# Swapping side chains on a minibinder against a putative acetyltransferase

Our target was a putative acetyltransferase from Alphaproteobacteria.

Target sequence: MPEIRKARKDDLVDLMEIWRRSVRATHDFLSESDFRAIEAAVAGSYLPEARLWVAVDGRDSPLAFMGLTAAHIDSLFVDPDARGKGLGAQLVAHARQVAGRRLTLEVNEQNEQALGFYQKMGFAVTGRSPRDGDGRPYPLLHMSLRAP

Starting minibinder: GLQAAIGRAFQNFVNDVKGDPEAGDPLDMLDHILRGLRKLIFILRFFIHQLEAQIKKSGGKDKEAKKELKILEKMLKIVKELFDKLQEIYDQ

Here is the predicted structure of the unmutated complex.
Amino acid sequence: MPEIRKARKDDLVDLMEIWRRSVRATHDFLSESDFRAIEAAVAGSYLPEARLWVAVDGRDSPLAFMGLTAAHIDSLFVDPDARGKGLGAQLVAHARQVAGRRLTLEVNEQNEQALGFYQKMGFAVTGRSPRDGDGRPYPLLHMSLRAP
Amino acid sequence: GLQAAIGRAFQNFVNDVKGDPEAGDPLDMLDHILRGLRKLIFILRFFIHQLEAQIKKSGGKDKEAKKELKILEKMLKIVKELFDKLQEIYDQ
């Protein structure tokens, strides 16, 4: 059974690789220049500052991670080779336990796999932004999950 | 520019705190404050990272970028201290 723990500094290289692999598998709508810009921001700004929860295997190696600020899921990424093992659902359940209230998140409208996953978890669409937080033309769906 | 991006981030923080008028739960208001502060932290860190790269590229000679870096580092420290205090309250 995978364990969920807080990220440590020495996880960050592994988490960055999980991000790269996951985004390449699920975000083919991104231009290469946008991928590289987002990659730089994730490595240099997001991962060093975010509150991260990590799902690890029996050797304490990261398989998936989630950023959680209060009750808002900033990010949730699962290594493609670890998909189908319920890690995403376990991270969402962990977020519900930690926050103890209504969860929120944003997902790229074009990322149909992630949207389908969150809908299966019970998230409902509550809004839409036509551009992402940096003004790029990648629409975001706003979603929420009722309190436990 | 840098000042404009910071101004937009602060305005977004203010808007997030005001939130939905029907969201009267104190924890929901604190949730919005924490999310806004986290976004501001990410933006400040991003620009700090850019300034550090710019200074390195100049061989340490870009005095204006060095001044801006010190200002942003001070702002980041203050915002992170506020975030940490509010996070403790939220976790109670």

Every structure and every effect on binding here was computed by a prediction model, and none was measured.

## F42I

Let's begin with mutant F42I, assessed against the target: no predicted change in affinity. Phe42, in the binder's second helix, lay against the target's Tyr46, Glu49 and Ala50 and made a backbone hydrogen bond to its Ser45. Isoleucine touched only Ser45 and Tyr46, so the ring's extra reach appeared dispensable. We stayed with the starting design.

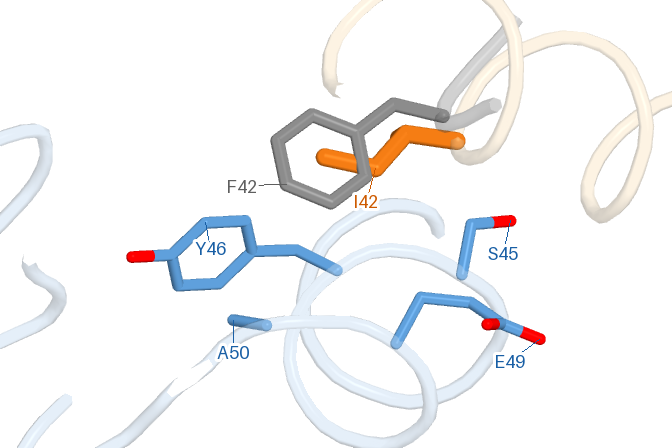
F42I, with the old side chain in gray, the new one in orange, and the target's Ser45, Tyr46, Glu49 and Ala50 in blue. Only one of the repeated predictions is pictured each time, with dashes for its possible hydrogen bonds; the text follows the consensus of the predictions, so the two can differ.

## K80V

Relative to the start, K80V was predicted to strongly disfavor complex formation. Lys80, in the binder's third helix, had rested against the target's Glu49 and formed a salt bridge with it. Valine is short and uncharged, so losing that pairing was a plausible cause, though the mutant could not be placed reliably on the target. Lysine stayed.

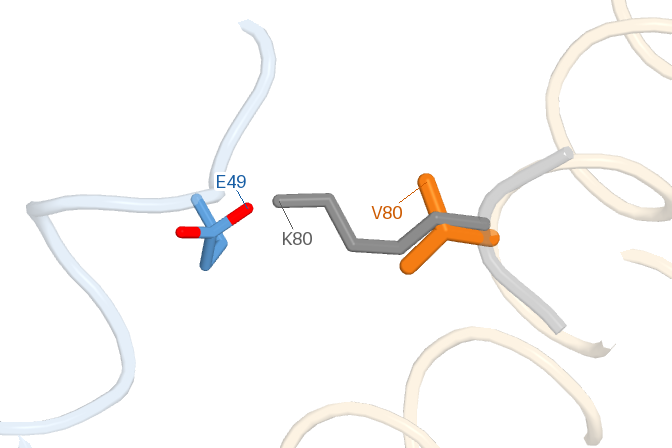
K80V beside the target's Glu49.

## R38Y

With R38Y, predicted binding came out far weaker. Arg38, in the binder's second helix, had touched the target's Thr69 and hydrogen-bonded to the backbone of its Glu49. The mutant gave no trustworthy bound arrangement, so we could only suspect that a rigid ring fitted poorly where a flexible chain had been. The swap was dropped.

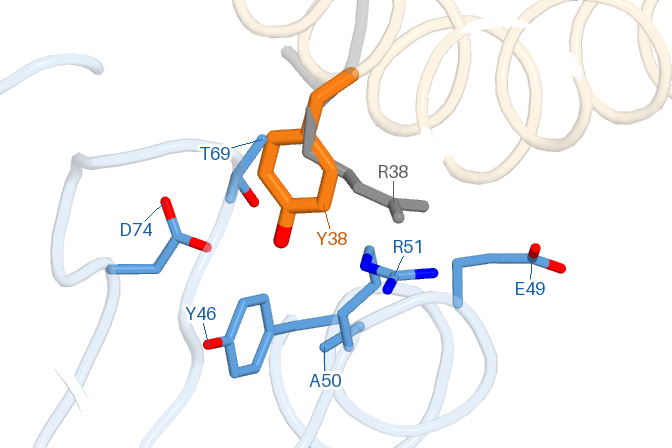
R38Y among the target's Tyr46, Glu49, Ala50, Arg51, Thr69 and Asp74.

## H49N

Mutant H49N gave a predicted gain in affinity. Further along the binder's second helix, His49 had simply leaned on the target's Gly44, whereas asparagine hydrogen-bonded to that residue's backbone. Glycine leaves its backbone accessible, which probably suited a small amide. The binder's Phe42 lost its bond to the target's Ser45, but this mutant became the best design so far.

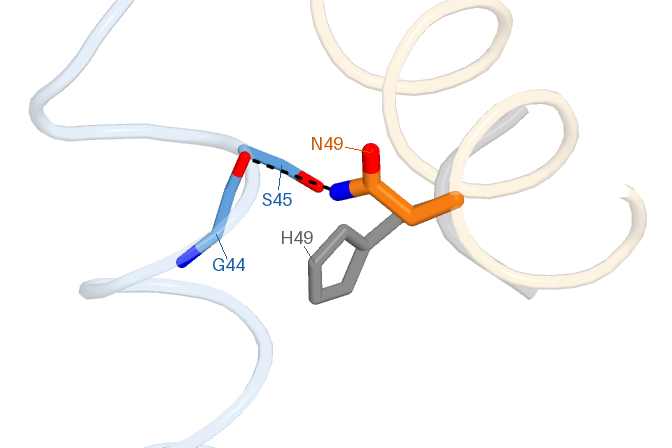
H49N next to the target's Gly44 and Ser45.

## D31E

Relative to the best design so far, D31E seemed to leave modelled complex formation unaffected. Asp31, in the binder's second helix, touched the target's Ala70 and hydrogen-bonded to the backbone of its Ala71. Glutamate touched both and traded that bond for a salt bridge to the target's Arg101. Meanwhile, the binder's Arg35 paired with the target's Glu106, and the binder's Leu34 left Ala70. These exchanges apparently cancelled out, and we kept aspartate.

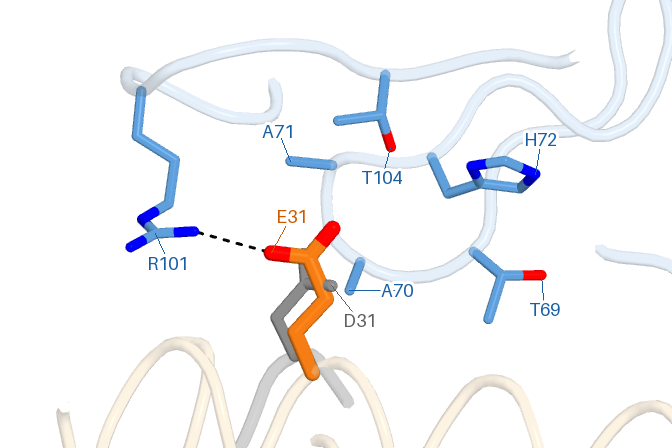
D31E with target residues including Ala70, Ala71, His72 and Arg101.

## D28I

With D28I, predicted binding came out far stronger. Asp28, early in the binder's second helix, had formed a salt bridge with the target's Arg101. Isoleucine settled against the neighboring Arg102 instead, and the binder's Asp25 also let go of Arg101. Remember that arginine has a hydrocarbon stem, which a nonpolar side chain can use.

The binder's first helix also joined in: its Arg8 touched the target's Asp134, and its Asn12 hydrogen-bonded to the backbone of the target's Gly133. This broader interface may have explained the gain, despite bringing the binder's Asp16 near the target's like-charged Glu106. We carried D28I forward alongside H49N.

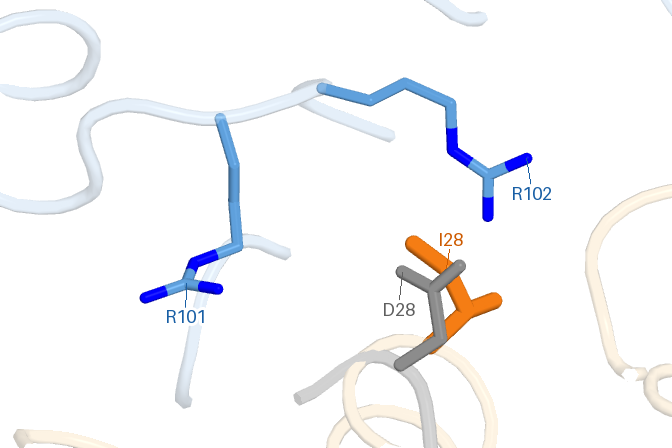
D28I beside the target's Arg101 and Arg102.

## D31L

Mutant D31L showed a predicted loss in affinity. Leucine still touched the target's Ala71 but could not hydrogen-bond to its backbone as aspartate had. Both it and the binder's Leu34 lost touch with the target's Ala70, and the binder's Glu22 no longer rested on the target's Arg102. The spot seemed to prefer a side chain capable of polar bonds, so aspartate remained.

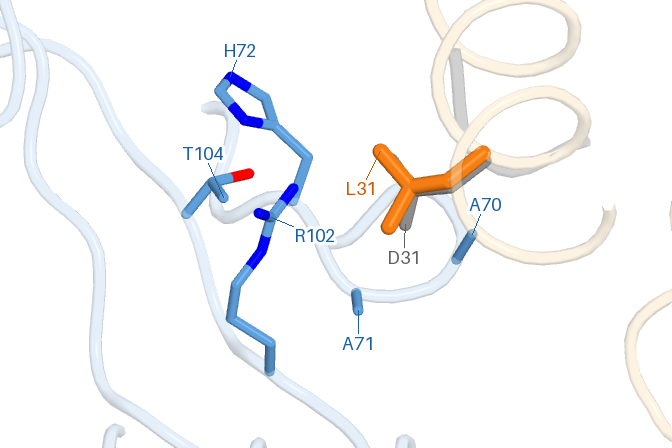
D31L with the target's Ala70, Ala71, His72, Arg102 and Thr104.

## Y90W

Against the best design so far, Y90W was predicted to leave complex formation about unchanged. Tyr90, late in the binder's third helix, lay against the target's Ala70 and Arg101, hydrogen-bonding to the latter. Tryptophan lacked that bond but also reached the target's Ala71, perhaps an even trade. We kept tyrosine.

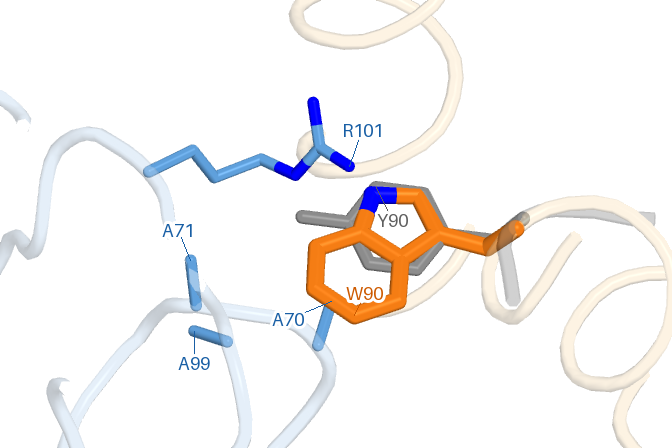
Y90W near the target's Ala70, Ala71, Ala99 and Arg101.

## E22K

With E22K, computed binding came out weaker. Glu22, in the loop between the binder's first two helices, had lain along the target's Arg102 in a salt bridge. Lysine found no lasting partner, and the binder's Tyr90 lost its hydrogen bond to the target's Arg101. A positive charge was probably unwelcome beside these arginines, and the swap was discarded.

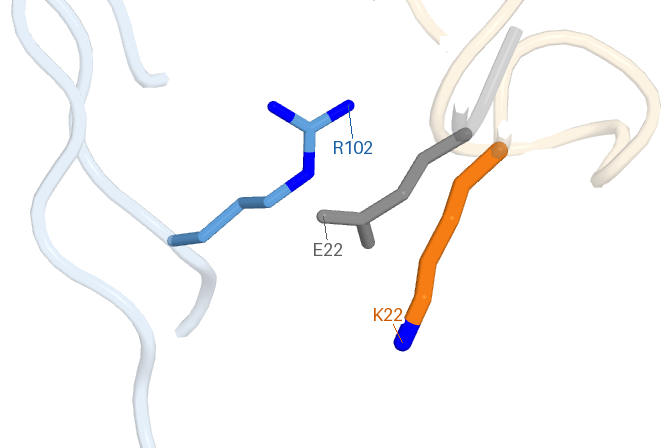
E22K and the target's Arg102.

## F42Y

Mutant F42Y brought no predicted change in affinity. Tyrosine kept the ring's contacts with the target's Tyr46, Glu49 and Ala50 and added a hydrogen bond to its Asp74. The backbone bond to the target's Ser45, which had reappeared in the best design so far, passed to the binder's Phe46. The binder's Arg38 also met the target's Arg51, and repulsion there may have offset any benefit. Phenylalanine stayed.

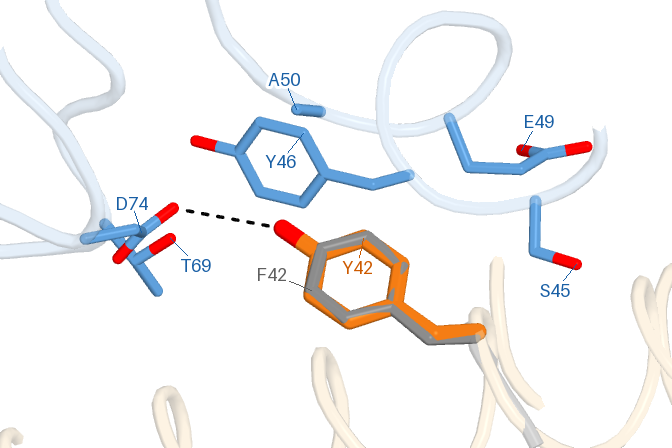
F42Y among the target's Ser45, Tyr46, Glu49, Ala50, Thr69 and Asp74.

## R38M+F42I+D91N

Relative to the best design so far, R38M+F42I+D91N was predicted to favor complex formation. The binder's Met38 gave up arginine's bond to the backbone of the target's Glu49 and nestled against the target's Ala50 and Thr69. The binder's Ile42 again touched the target's Ser45 and Tyr46, while binder position 91, in the third helix, had no lasting contact before or after.

Elsewhere, the binder's Phe46 gained a backbone bond to Ser45, and its Phe83 reached the target's Arg51. A flexible, uncharged methionine may have suited that arginine's neighborhood, but we could not credit any one swap. All three went forward.

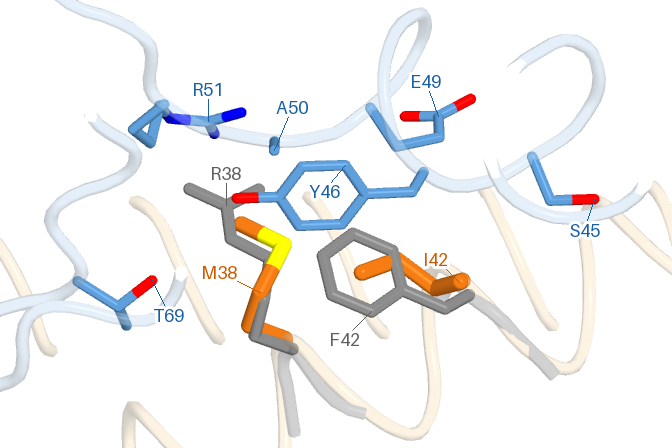
R38M and F42I with the target's Ser45, Tyr46, Glu49, Ala50, Arg51 and Thr69.

## Y90V

With Y90V, predicted binding came out about equal to that of the new best design. Valine lost tyrosine's hydrogen bond and its contact with the target's Ala70, only grazing the target's Arg101. The binder's Asp31 switched from the backbone of the target's Ala71 to a salt bridge with Arg101, possibly compensating. The swap was not kept.

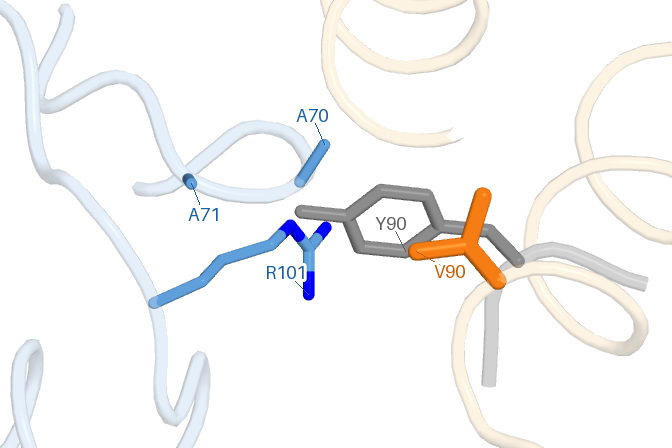
Y90V near the target's Ala70, Ala71 and Arg101.

## K80R

Mutant K80R left predicted affinity unchanged. Arginine preserved the salt bridge to the target's Glu49, although the binder's Met38 slipped off the target's Thr69. Set beside the valine result, this suggested that a long, positive side chain was what mattered here. We stayed with lysine.

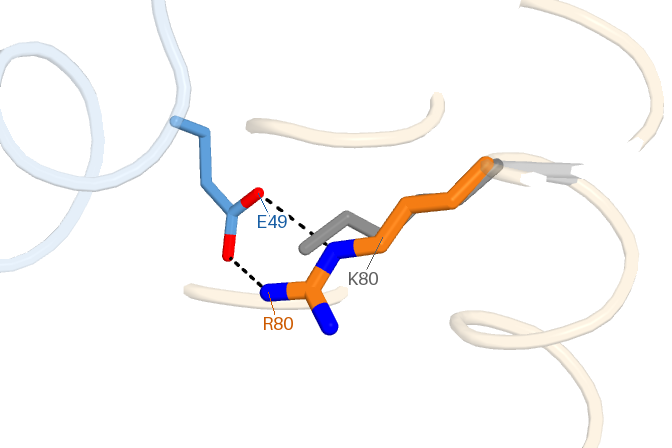
K80R beside the target's Glu49.

## F83M

Compared with the best design so far, F83M seemed to leave modelled complex formation unaffected. Phe83, in the binder's third helix, spanned the target's Arg51 and Thr69. Methionine held only Arg51, but the binder's Gln87 gained a hydrogen bond to that arginine, which may have made up the difference. Phenylalanine remained.

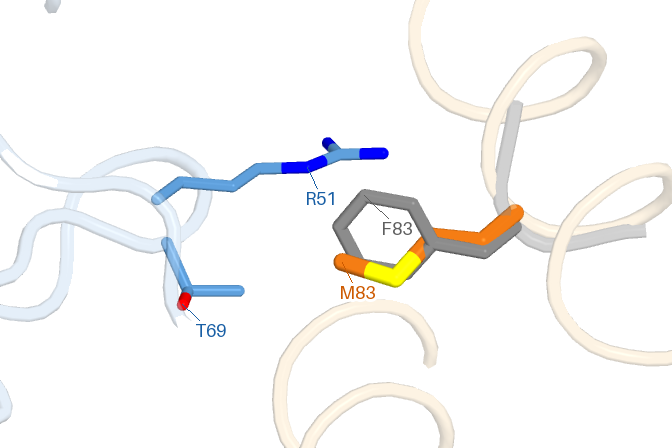
F83M with the target's Arg51 and Thr69.

## E22Q

With E22Q, computed binding came out about the same. By now, the binder's Glu22 had salt bridges to the target's Arg102 and Arg146. Glutamine lost both but still lay along Arg102. Recall that lysine had fared worse: removing this charge was apparently tolerable, while reversing it was not. We kept glutamate.

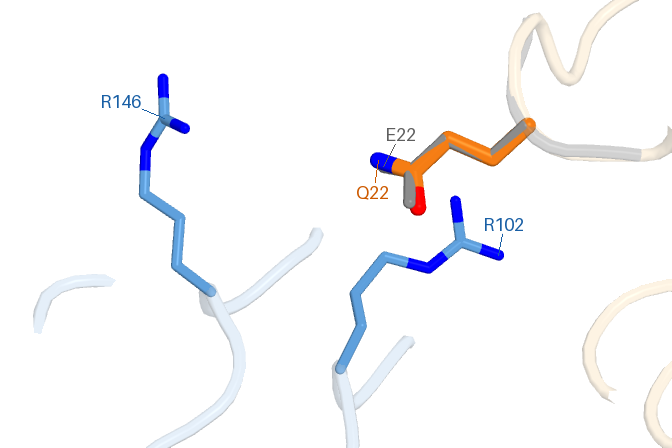
E22Q near the target's Arg102 and Arg146.

## E22D+L27W+Y90E

Mutant E22D+L27W+Y90E showed no predicted change in affinity. The binder's shorter Asp22 kept just the salt bridge to the target's Arg102. In the binder's second helix, Leu27 had only brushed the target's Arg101, and tryptophan made no lasting contact. The binder's Glu90 left the target's Ala70 but formed a salt bridge with Arg101, as did the binder's Asp31, at the cost of its bond to the target's Ala71. New charge pairs perhaps balanced the losses, and none of these swaps went forward.

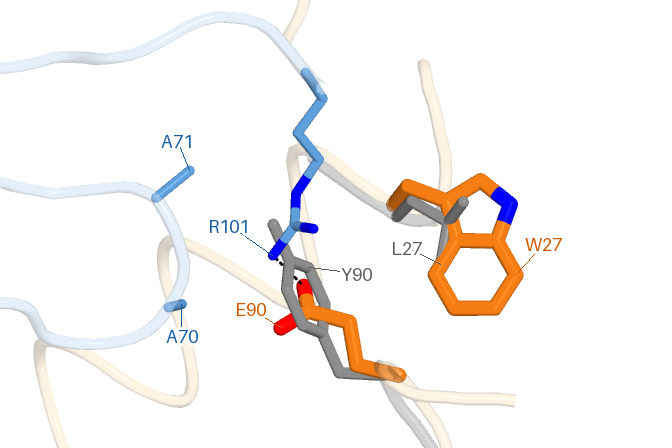
L27W and Y90E with the target's Ala70, Ala71 and Arg101.

## D20W

Relative to the best design so far, D20W was predicted to strongly disfavor complex formation. Asp20, in the binder's loop, had formed a salt bridge with the target's Arg102, whereas tryptophan found no stable partner. The binder's first helix also lost its contacts around the target's Gly133, Asp134 and Glu106. Aspartate may have helped anchor that side of the binder, or tryptophan's bulk may have disturbed it. We kept aspartate.

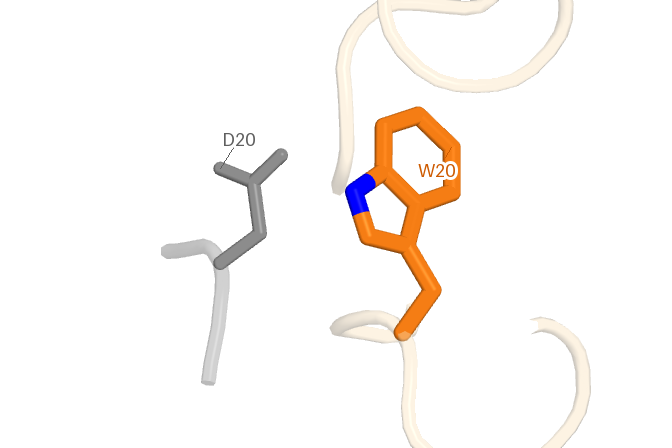
D20W with the old binder laid onto the new pose, and no target residue close enough to draw.

## I28K+I41L+F83N

With I28K+I41L+F83N, predicted binding came out far weaker. The binder's Lys28 put a positive charge beside the target's Arg102, where isoleucine had rested. In the same helix, Leu41 only skimmed the target's Glu49, against which Ile41 had sat. The binder's Asn83 exchanged the ring's contacts for a backbone hydrogen bond with the target's Arg51.

The binder's Met38 and Gln87 picked up contacts with Glu49 and Arg51, respectively, but its first helix again disengaged. Charge repulsion was a reasonable suspect, although the three effects could not be separated. The mutant was set aside.

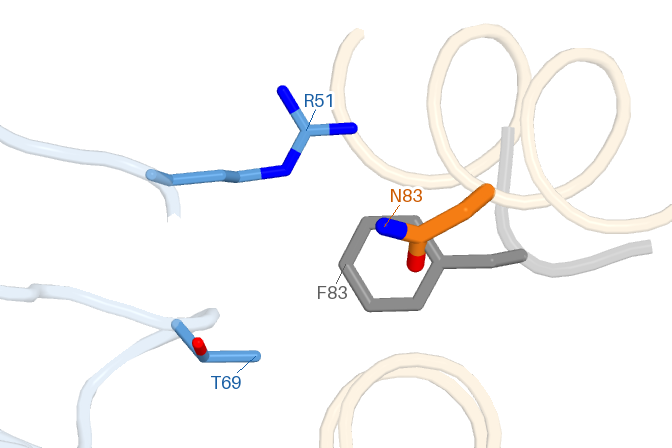
F83N with the target's Arg51 and Thr69.

## E64K

Mutant E64K gave no predicted change in affinity. Neither glutamate nor lysine at this position in the binder's third helix made lasting contact with the target, presumably why the charge reversal mattered so little. Glutamate stayed.

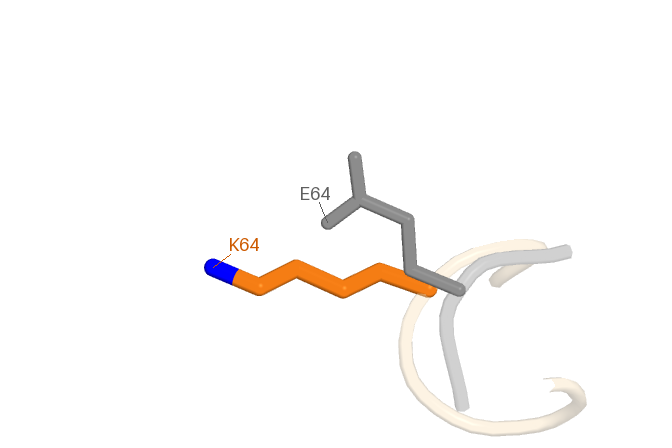
E64K, with no target residue near enough to draw.

## D28I+R38M+F42I+H49N+D91N

These five swaps made up the best design overall, which had a confidently modelled interface and was predicted to bind far more strongly than the start.

Final sequence: GLQAAIGRAFQNFVNDVKGDPEAGDPLIMLDHILRGLMKLIIILRFFINQLEAQIKKSGGKDKEAKKELKILEKMLKIVKELFDKLQEIYNQ

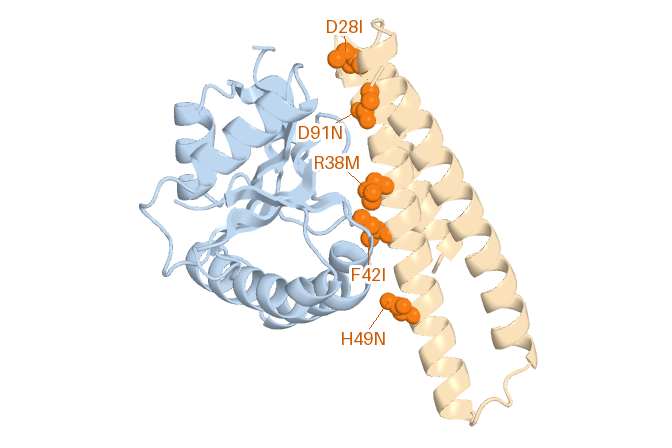
The whole final complex, with the target in pale blue, the binder in pale orange, and side chains that differ from the start as orange spheres.

So what did this target want from a binder? Around the target's Glu49, the predictions favored a long, positive side chain at binder position 80, accompanied by the binder's Ile41 and its untested Arg45. They favored a small amide at binder position 49 for the backbone of the target's Gly44. Binder position 38 accepted flexible arginine or, with accompanying swaps, methionine.

Around the target's Arg101 and Arg102, they favored nonpolar isoleucine at binder position 28 and aspartate at 20, a pairing that went with an engaged first helix, plus an acidic residue at 31. Binder positions 42, 83 and 90 touched the target but tolerated the single swaps tried there.

As for what to avoid, the predictions argued against valine at binder position 80, bulky rings at 20 or 38, leucine at 31, and positive charge facing the target's Arg102, at binder position 22 and possibly also at 28.